Student: The surface this nanobody covers is a stretch of beta sheet, with neighboring helices and loops, on dihydrofolate reductase from Aerococcaceae.

The target sequence is: MIYFVYAQDLQGGIGFQGNLPWHLPNDLKFFKATTMGHTMLMGRKTFEAMDCRLLPGRKTIVMTQQANYGQDIAGLQVLHTVPEILALAESEDIYIIGGAQIFDLFWDQVDVIYRTVIEATFTCDTHVKNLDPKLWRLVKIEVYEKSPTNPYRHRIEVWVRLDKEERKGGLND

The starting nanobody is: QLQLVESGGGLVQAGGSMRLSCAASRNIADYEVGWHRQAPGKQRELVAKIVFTKTRYADSVKGRFTISRDNTKNTVYLQMNSLKVEDTAVYYCAASRYNSPPVYWGQGTQVTVSS

In silico complex, binder last:
């Protein structure tokens, strides 16, 4: 299966100048717990924003058009095409963590979205698409109040892509 | 906290059918649930997985096995058709939220397929 994992502001903003515009430890905890023991997929720019570091306990795939990218990085897998990723997704779960271009490439392929919505607006230059409720169903929501260590009210949402038969059944809440 | 109990295993002839059940101690509608199996001398492998309405199967069982759930009974099923001797294993139910630890496991149920 293909999963997205991301955090956004109220306007769909996910980044500014290659960085997260917020500090939210509870989102990082959720990200770690959700991706642990699984295969992560990210674009080259996202990987470089993480200082080219392989996160422990997770398999890392970078998707890029650069033919020889990362050949000197032990444990990194590099793939170049959407069909290669779709072939892997038949036998393992792929957790796509960004950036926006990689989300766009797999927008029509993603099965489940784990998103954090931060109940604030930040300056962002990078955005993710809205979820159309005709194509997506919200199946879980957990709300977290702000605290001294998590300075924003936020919610963790799970969305599932509806197939043609589920859409014929109308809206189920 | 969450308890899972598998049932429905036993002896069956090749070409036969069997249905396994995984009963949960509480509501698991928002859990990701998988059936795994472990044959003698082999590693435990995922057989089938259900994530809300999405399903995935191992290649070795596609078209023969069907995973389903009944959230009103807190139960997940594995319908196994056209059974082969190679399907002989202990079958385990596993559940987690957000596909994240902790993962809850049942005790397992033996399936033996005779030629």
């Amino acid at each position: 299966m293909i999963y997205f994992v991301y955090a956004q502001d109220l306007q769909g903003g996910i980044g500014f100048q290659g960085n997260l515009p917020w500090h939210l430890p509870n989102d990082l905890k959720f990200f770690k717990a959700t991706t642990m023991g699984h295969t992560m997929l990210m674009g080259r720019k996202t990987f470089e924003a993480m200082d080219c570091r392989l996160l422990p306990g997770r398999k890392t795939i970078v998707m890029t058009q650069q033919a020889n990218y990362g050949q000197d990085i032990a444990g990194l897998q590099v793939l170049h095409t959407v069909p290669e990723i779709l072939a892997l997704a038949e036998s393992e779960d792929i957790y796509i963590i960004g950036g926006a271009q990689i989300f766009d490439l797999f927008w029509d392929q993603v099965d489940v979205i784990y998103r954090t919505v931060i109940e604030a607006t930040f300056t962002c230059d990078t955005h993710v698409k809205n979820l159309d409720p005709k194509l997506w169903r919200l199946v879980k929501i957990e709300v977290y109040e702000k605290s001294p260590t998590n300075p924003y009210r936020h919610r963790i949402e799970v969305w599932v892509r509806l197939d043609k038969e589920e859409r014929k059944g109308g809206l189920n809440d | 906290q969450l308890q899972l109990v598998e049932s429905g295993g036993g002896l069956v002839q090749a070409g036969g059918s069997m249905r396994l059940s995984c009963a949960a101690s509480r509501n698991i509608a928002d859990y990701e649930v998988g059936w795994h199996r472990q044959a003698p001398g082999k590693q435990r492998e995922l057989v089938a997985k259900i994530v809300f309405t999405k399903t995935r199967y191992a290649d070795s069982v596609k078209g023969r096995f069907t995973i389903s759930r009944d959230n009103t009974k807190n139960t997940v099923y594995l319908q196994m058709n056209s059974l082969k001797v190679e399907d002989t294993a202990v079958y385990y139910c596993a559940a987690s939220r957000y596909n994240s630890p902790p993962v809850y496991w049942g005790q397992g149920t033996q399936v033996t397929v005779s030629s």

How do they meet?

Tutor: The target offers hydrophobic side chains, including Met1, Val139, Val158 and Val160, among charged ones such as Asp93, Lys140 and Glu166. All three of the binder's variable loops, CDR1, CDR2 and CDR3, touch it. Numbering is sequential along each chain and follows no antibody scheme. Every structure and outcome here comes from computation, and none from measurement. Each step is compared with the working design, the best one so far.

Student: What happens when the binder changes phenylalanine 52 to tyrosine and asparagine 99 to aspartate?

Tutor: Predicted affinity stays about level, so neither substitution is kept. In CDR2, Tyr52 gains a hydrogen bond to target Arg137 but loses contact with Val158. In CDR3, Asp99 bonds to target His38 and Tyr95, as asparagine does. Elsewhere, salt bridges to the target's Lys140 and Glu142 disappear, so gains and losses may cancel.

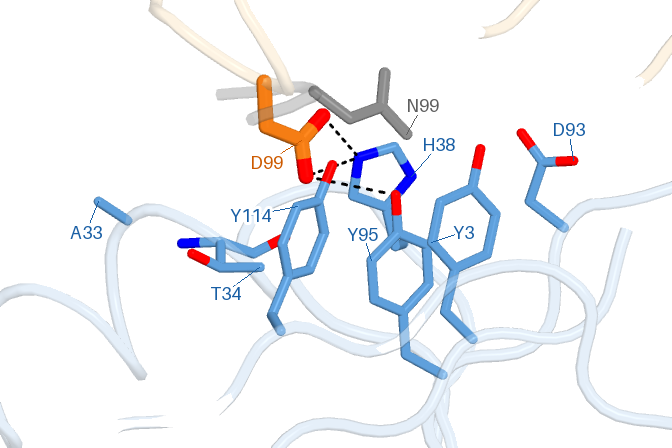
Asparagine 99 to aspartate near target His38 and Tyr95, with the old side chain gray, the new one orange and target residues blue. The close-ups each come from a single predicted structure, whose polar contacts are dashed; the discussion ignores those that don't recur across predictions.

Student: What about serine 100 to aspartate?

Tutor: Computed binding goes up sharply, and this becomes the working design. The CDR3 serine bonds to the backbone of target Ala33, whereas aspartate forms a salt bridge with target Lys140, despite the negative Glu142 nearby. Binder Asp30 gives up that lysine, and binder Glu32 gains a hydrogen bond to target Tyr3. The benefit may come from this wider rearrangement as well as the new charge pair.

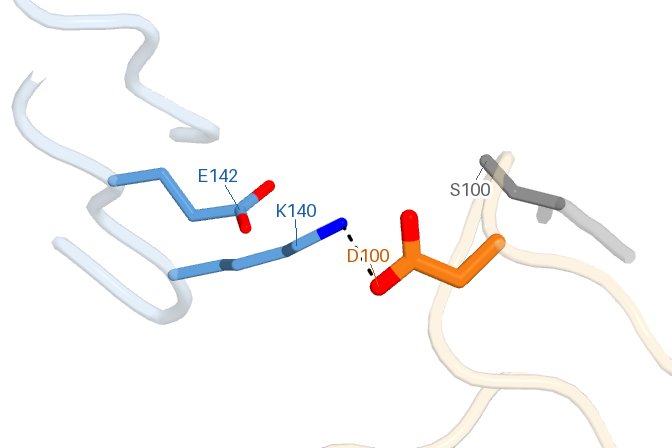
Serine 100 to aspartate near target Lys140 and Glu142, with the old binder laid onto the new pose.

Student: And lysine 54 to arginine, in CDR2?

Tutor: Predicted affinity decreases, so lysine stays. It lies against target Asp111, Val160 and Arg161 and hydrogen bonds to the Arg161 backbone. Arginine gains a salt bridge with Asp111, but loses the backbone bond and the Val160 contact, and puts its positive charge near Arg161. Those costs seem to outweigh the bridge.

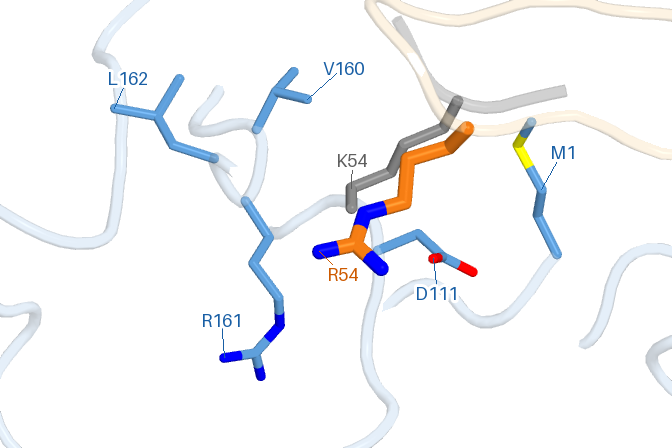
Lysine 54 to arginine beside target Asp111, Val160 and Arg161.

Student: How does threonine 53 to aspartate fare?

Tutor: Computed binding goes down steeply. This CDR2 threonine touches target Glu166 and hydrogen bonds to it. The variant has no reliable placement, so its contacts are unknown, but replacing a hydroxyl donor with a negative charge beside glutamate plausibly causes repulsion.

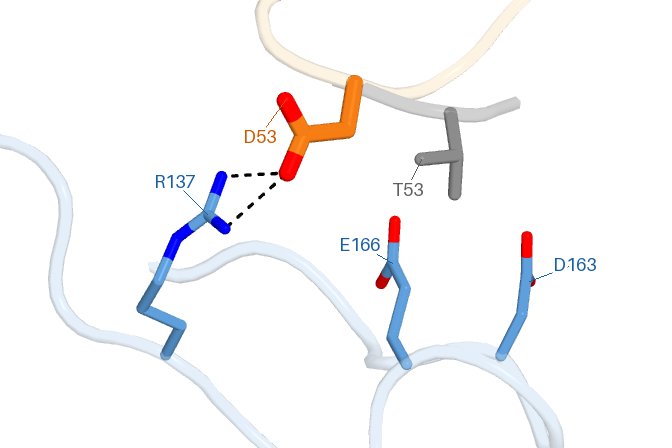
Threonine 53 to aspartate with target Arg137, Asp163 and Glu166.

Student: What does glutamate 32 to aspartate do in CDR1?

Tutor: It brings a large decrease in predicted affinity. Binder Glu32 hydrogen bonds to target Tyr3, while the aspartate variant yields no trustworthy complex. The charge is unchanged and the side chain is one carbon shorter, which suggests that reach matters.

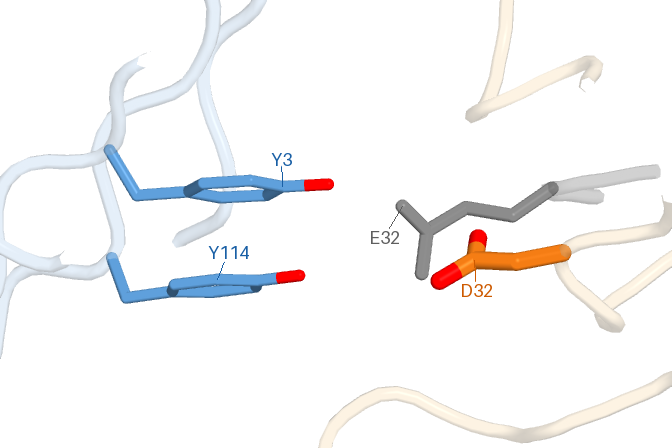
Glutamate 32 to aspartate near target Tyr3 and Tyr114.

Student: What comes of phenylalanine 52 to methionine?

Tutor: Predicted affinity increases, and Met52 joins Asp100 in the working design. Phenylalanine rests against target Arg137, Val160, Leu162 and Glu166. Methionine retains only the Arg137 and Val160 contacts, but neighboring binder Val51 now reaches Val160 too. A flexible hydrophobic chain may let the loop settle onto the sheet more easily than a ring does.

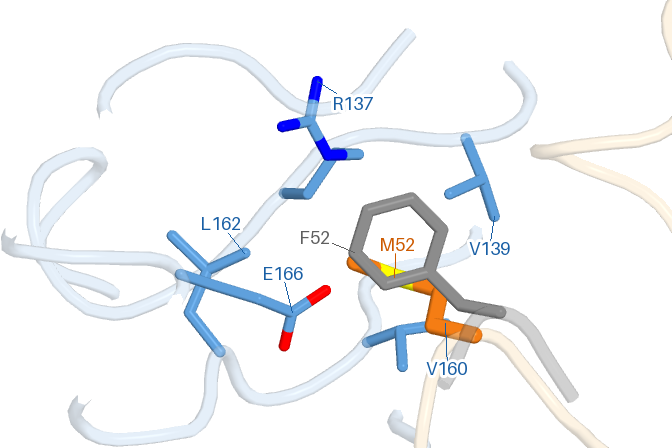
Phenylalanine 52 to methionine among target Arg137, Val160, Leu162 and Glu166.

Student: Also in CDR2, what about arginine 56 to lysine?

Tutor: Computed binding goes down a long way. Arginine lies along target Met1, Ser91, Glu92 and Asp93, with a salt bridge to Asp93 and a hydrogen bond to the Ser91 backbone. Lysine preserves the bridge but loses that bond. Positive charge alone apparently cannot replace arginine's broad guanidinium group, which donates hydrogen bonds in several directions.

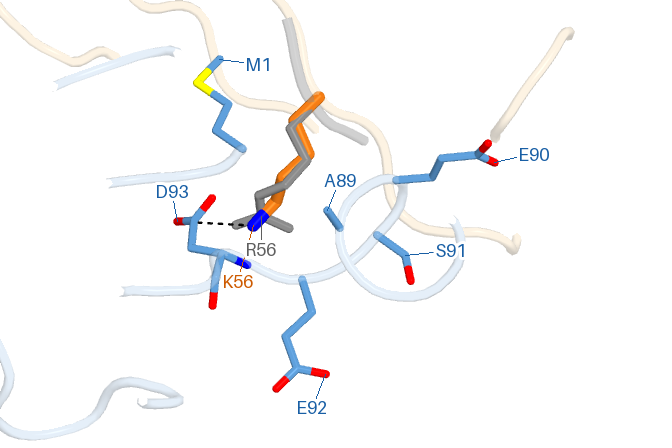
Arginine 56 to lysine beside target Met1, Ser91, Glu92 and Asp93.

Student: Suppose the step is threonine 53 to phenylalanine.

Tutor: Predicted affinity decreases greatly. In the working design, Thr53 hydrogen bonds to target Asp163 and Glu166. Phenylalanine cannot make those bonds and may be too bulky, though the variant's position is too uncertain to confirm a clash.

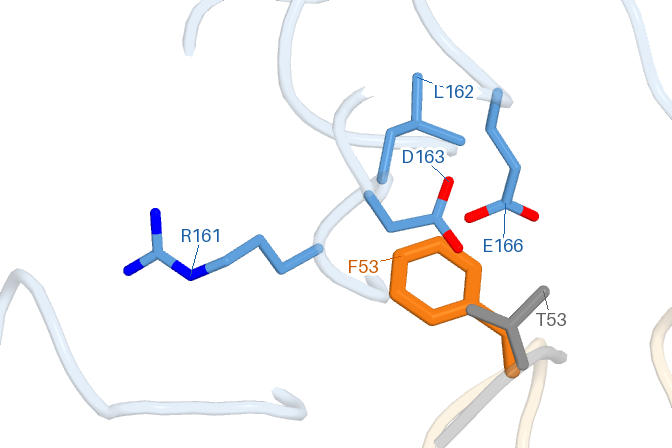
Threonine 53 to phenylalanine, laid onto the earlier pose near target Asp163 and Glu166.

Student: What if valine 51 to leucine comes with arginine 56 to methionine?

Tutor: Computed binding goes down, and both are set aside. Leu51 keeps valine's contacts with target Met1 and Val160 and adds Val112. Met56 still lies along target Met1, Ser91 and Glu92, but lacks arginine's salt bridge and backbone bond. Binder Thr53 and Lys54 also lose their bonds to target Glu166 and Arg161, respectively. Extra packing seems a poor exchange for these polar contacts, although the substitutions cannot be judged separately.

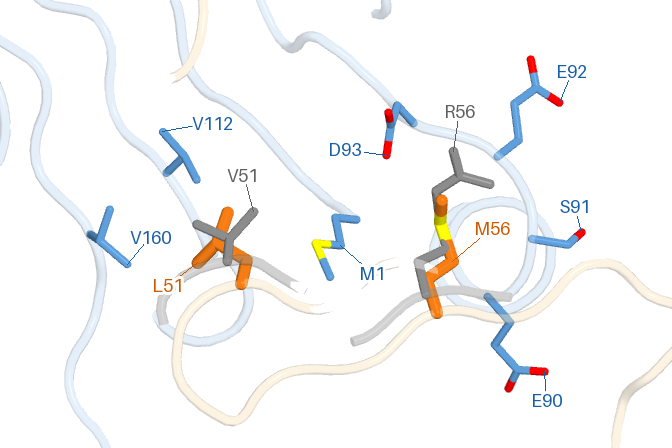
Valine 51 to leucine and arginine 56 to methionine with target Met1, Asp93, Val112 and Val160.

Student: How does glutamate 32 to aspartate behave now that the binder carries Met52?

Tutor: Again, predicted affinity decreases sharply. The bond to target Tyr3 is gone, and Asp32 finds no lasting partner, which fits the argument about reach. Lys62, in the binder's framework, also loses contact with target Glu90.

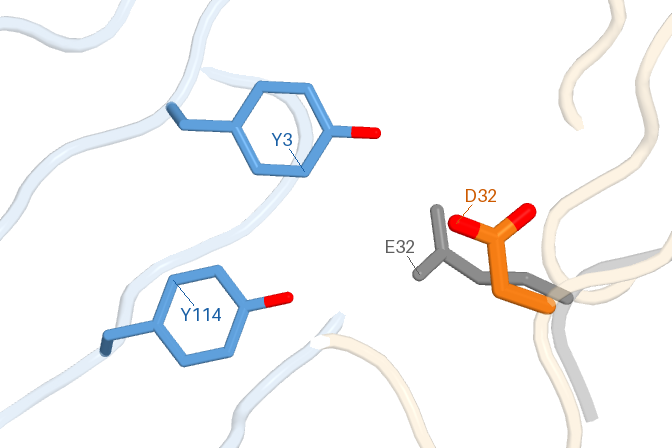
Glutamate 32 to aspartate beside target Tyr3 and Tyr114.

Student: And tyrosine 57 to leucine together with asparagine 99 to serine?

Tutor: Computed binding is essentially unchanged, and the working design stands. Either residue at CDR2 position 57 only grazes the target around Glu90. Ser99 exchanges asparagine's hydrogen bond to target Thr34 for one from its own backbone to Tyr114, while staying against both residues. Binder Arg97 gains a backbone bond to target Lys140, and binder Lys62 leaves Glu90. It looks like an even trade.

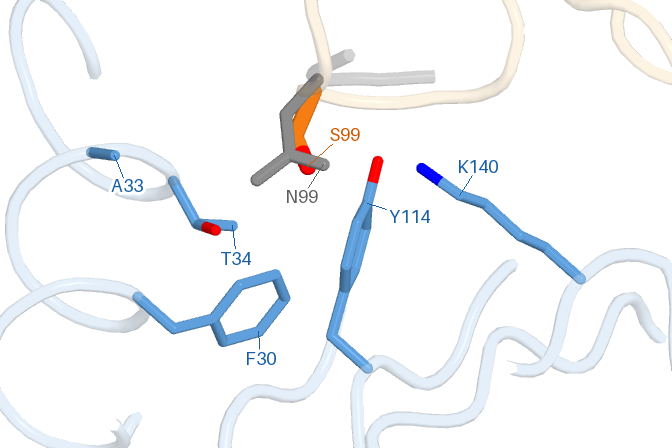
Asparagine 99 to serine near target Thr34, Tyr114 and Lys140.

Student: What about threonine 53 to phenylalanine plus asparagine 99 to aspartate?

Tutor: There is a large decrease in predicted affinity. The pair replaces the binder residues that bond to target Asp163, Glu166 and Thr34, and no dependable arrangement emerges. Phe53 alone is already very costly, so this step says little about Asp99.

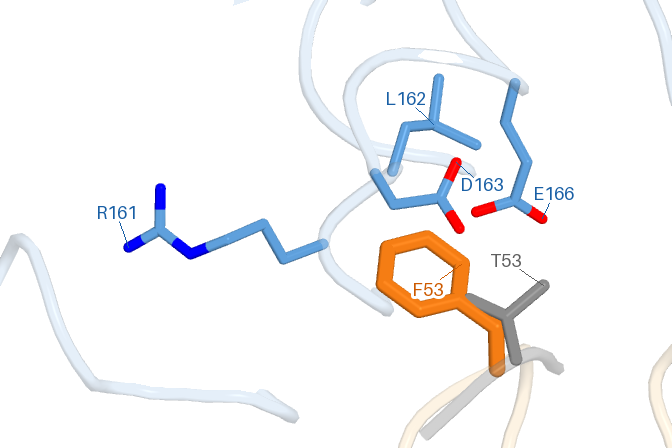
Threonine 53 to phenylalanine, overlaid on the earlier pose by target Leu162, Asp163 and Glu166.

Student: What follows from lysine 49 to tyrosine with lysine 54 to arginine?

Tutor: Computed binding goes far down. In CDR2, Lys49 touches target Met1, hydrogen bonds to Tyr3 and pairs with Asp93, a salt bridge that neutral tyrosine cannot form. Arg54 is unfavorable alone, where it loses the bond to the target's Arg161 backbone. Both may contribute, but the variant cannot be placed well enough to tell.

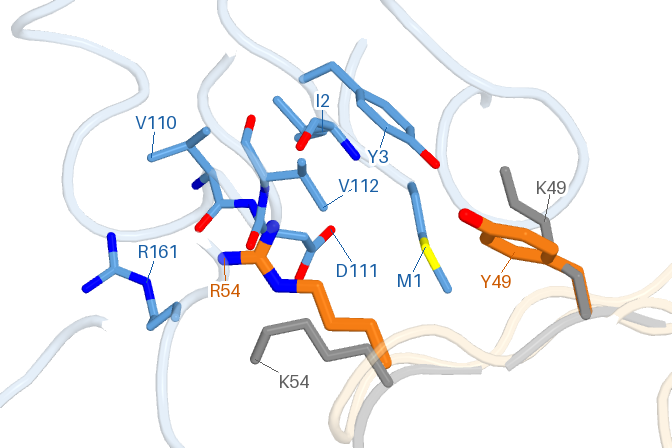
Lysine 49 to tyrosine and lysine 54 to arginine, laid onto the earlier pose near target Met1, Tyr3, Asp111 and Arg161.

Student: And arginine 56 to serine with aspartate 100 to leucine?

Tutor: Predicted affinity decreases steeply. The original residues form salt bridges with target Asp93 and Lys140, respectively, and neither replacement is charged. With no credible model of the new complex, the cause remains uncertain, though the earlier steps suggest that losing Arg56 could be enough.

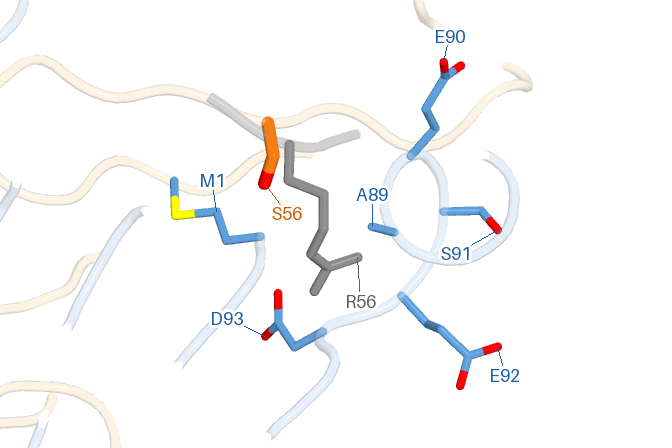
Arginine 56 to serine near target Ser91, Glu92 and Asp93.

Student: How about arginine 56 to histidine alone?

Tutor: That sends computed binding down heavily. Histidine still touches target Met1, Ser91 and Glu92, but loses the Asp93 bridge and the Ser91 backbone bond, probably because it is shorter and mostly neutral. Binder Glu32 also loses its bond to target Tyr3, and binder Lys49 comes away from Met1.

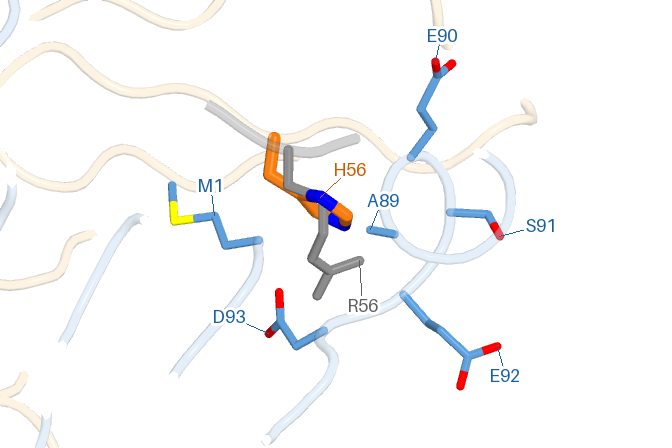
Arginine 56 to histidine with target Met1, Ser91, Glu92 and Asp93.

Student: What does asparagine 99 to aspartate do by itself?

Tutor: Predicted affinity decreases by a wide margin. Asn99 now bonds to target Thr34 and rests on Tyr114, while the variant has no convincing pose. The same substitution is tolerated in the first step, alongside Tyr52, but there it has different partners and sits beside binder Ser100. A negative charge may be less welcome next to Asp100.

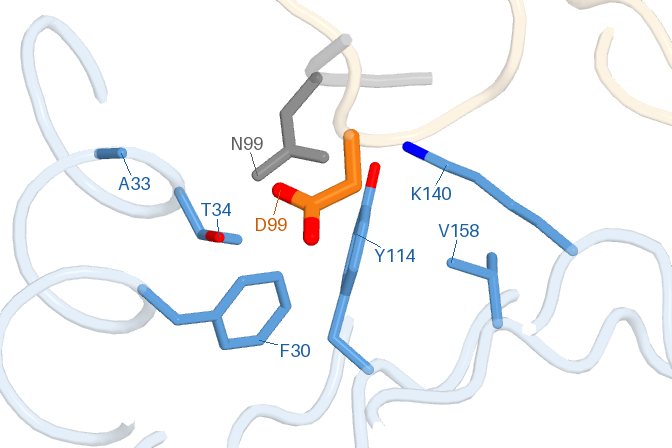
Asparagine 99 to aspartate, overlaid on the earlier pose near target Thr34 and Tyr114.

Student: What happens with alanine 29 to histidine and aspartate 100 to serine?

Tutor: Computed binding goes up, and both enter the working design. In CDR1, Ala29 has no consistent contact, whereas histidine lies against target Arg137. Ser100 replaces the salt bridge to target Lys140 with a hydrogen bond and removes a negative charge near Glu142. This restores the starting residue, but with a different partner from its original Ala33. Added packing, reduced repulsion or both could explain the gain.

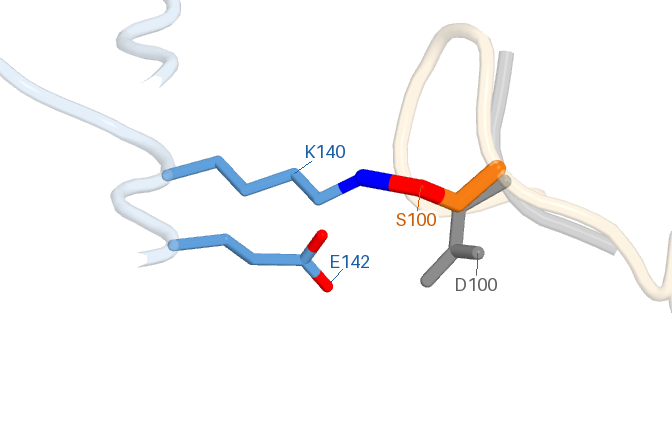
Aspartate 100 to serine beside target Lys140 and Glu142.

Student: And threonine 53 to phenylalanine on this background?

Tutor: Predicted affinity again decreases greatly, so threonine stays. Its hydrogen bonds to target Asp163 and Glu166 persist in the working design, and the phenylalanine variant has no reliable placement. This acidic spot seems to favor a small hydroxyl side chain.

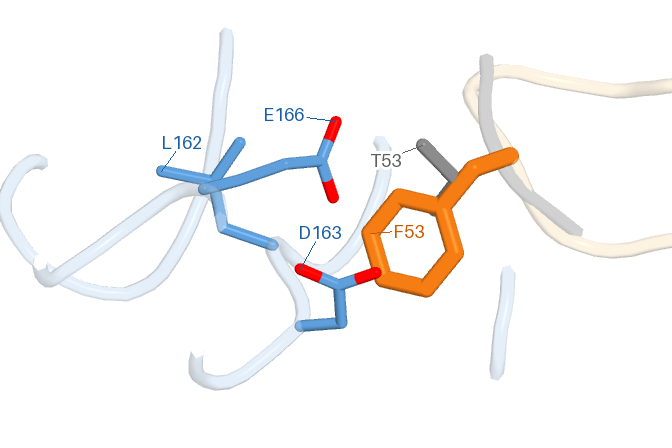
Threonine 53 to phenylalanine, superposed on the earlier pose with target Leu162, Asp163 and Glu166.

Student: Which design comes out best overall?

Tutor: The one carrying alanine 29 to histidine and phenylalanine 52 to methionine, with position 100 back at serine. Its predicted affinity is far above that of the start, and its interface is modelled with confidence.

Its sequence is: QLQLVESGGGLVQAGGSMRLSCAASRNIHDYEVGWHRQAPGKQRELVAKIVMTKTRYADSVKGRFTISRDNTKNTVYLQMNSLKVEDTAVYYCAASRYNSPPVYWGQGTQVTVSS

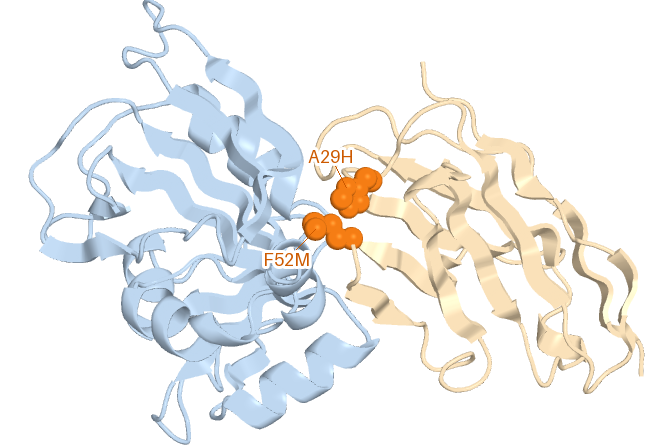
The whole final complex, with the target pale blue, the binder pale orange and side chains that differ from the start as orange spheres.

Student: So what does this target want from a binder?

Tutor: The predictions favor precise polar contacts around a hydrophobic patch. The clearest preferences are arginine at binder position 56 for target Asp93 and the Ser91 backbone, threonine at 53 for target Asp163 and Glu166, and glutamate at 32 to reach target Tyr3. Lysine at 54 suits the target's Arg161 backbone. Lysine at 49 also pairs with Asp93, though no step isolates its contribution.

Over target Val160, they favor flexible methionine at 52, accompanied in the model by binder Val51 and Tyr98, the latter never varied. Histidine at 29 and serine at 100 are favored together, facing target Arg137 and Lys140, and a neutral polar residue at 99 suits target Thr34 and Tyr114.

On the binder, the predictions argue against shortening Glu32, replacing Arg56, putting an acid or a bulky ring at 53, and placing aspartates at both 99 and 100. Even swaps that preserve charge can lower computed binding here, apparently because length and hydrogen bond geometry matter as well.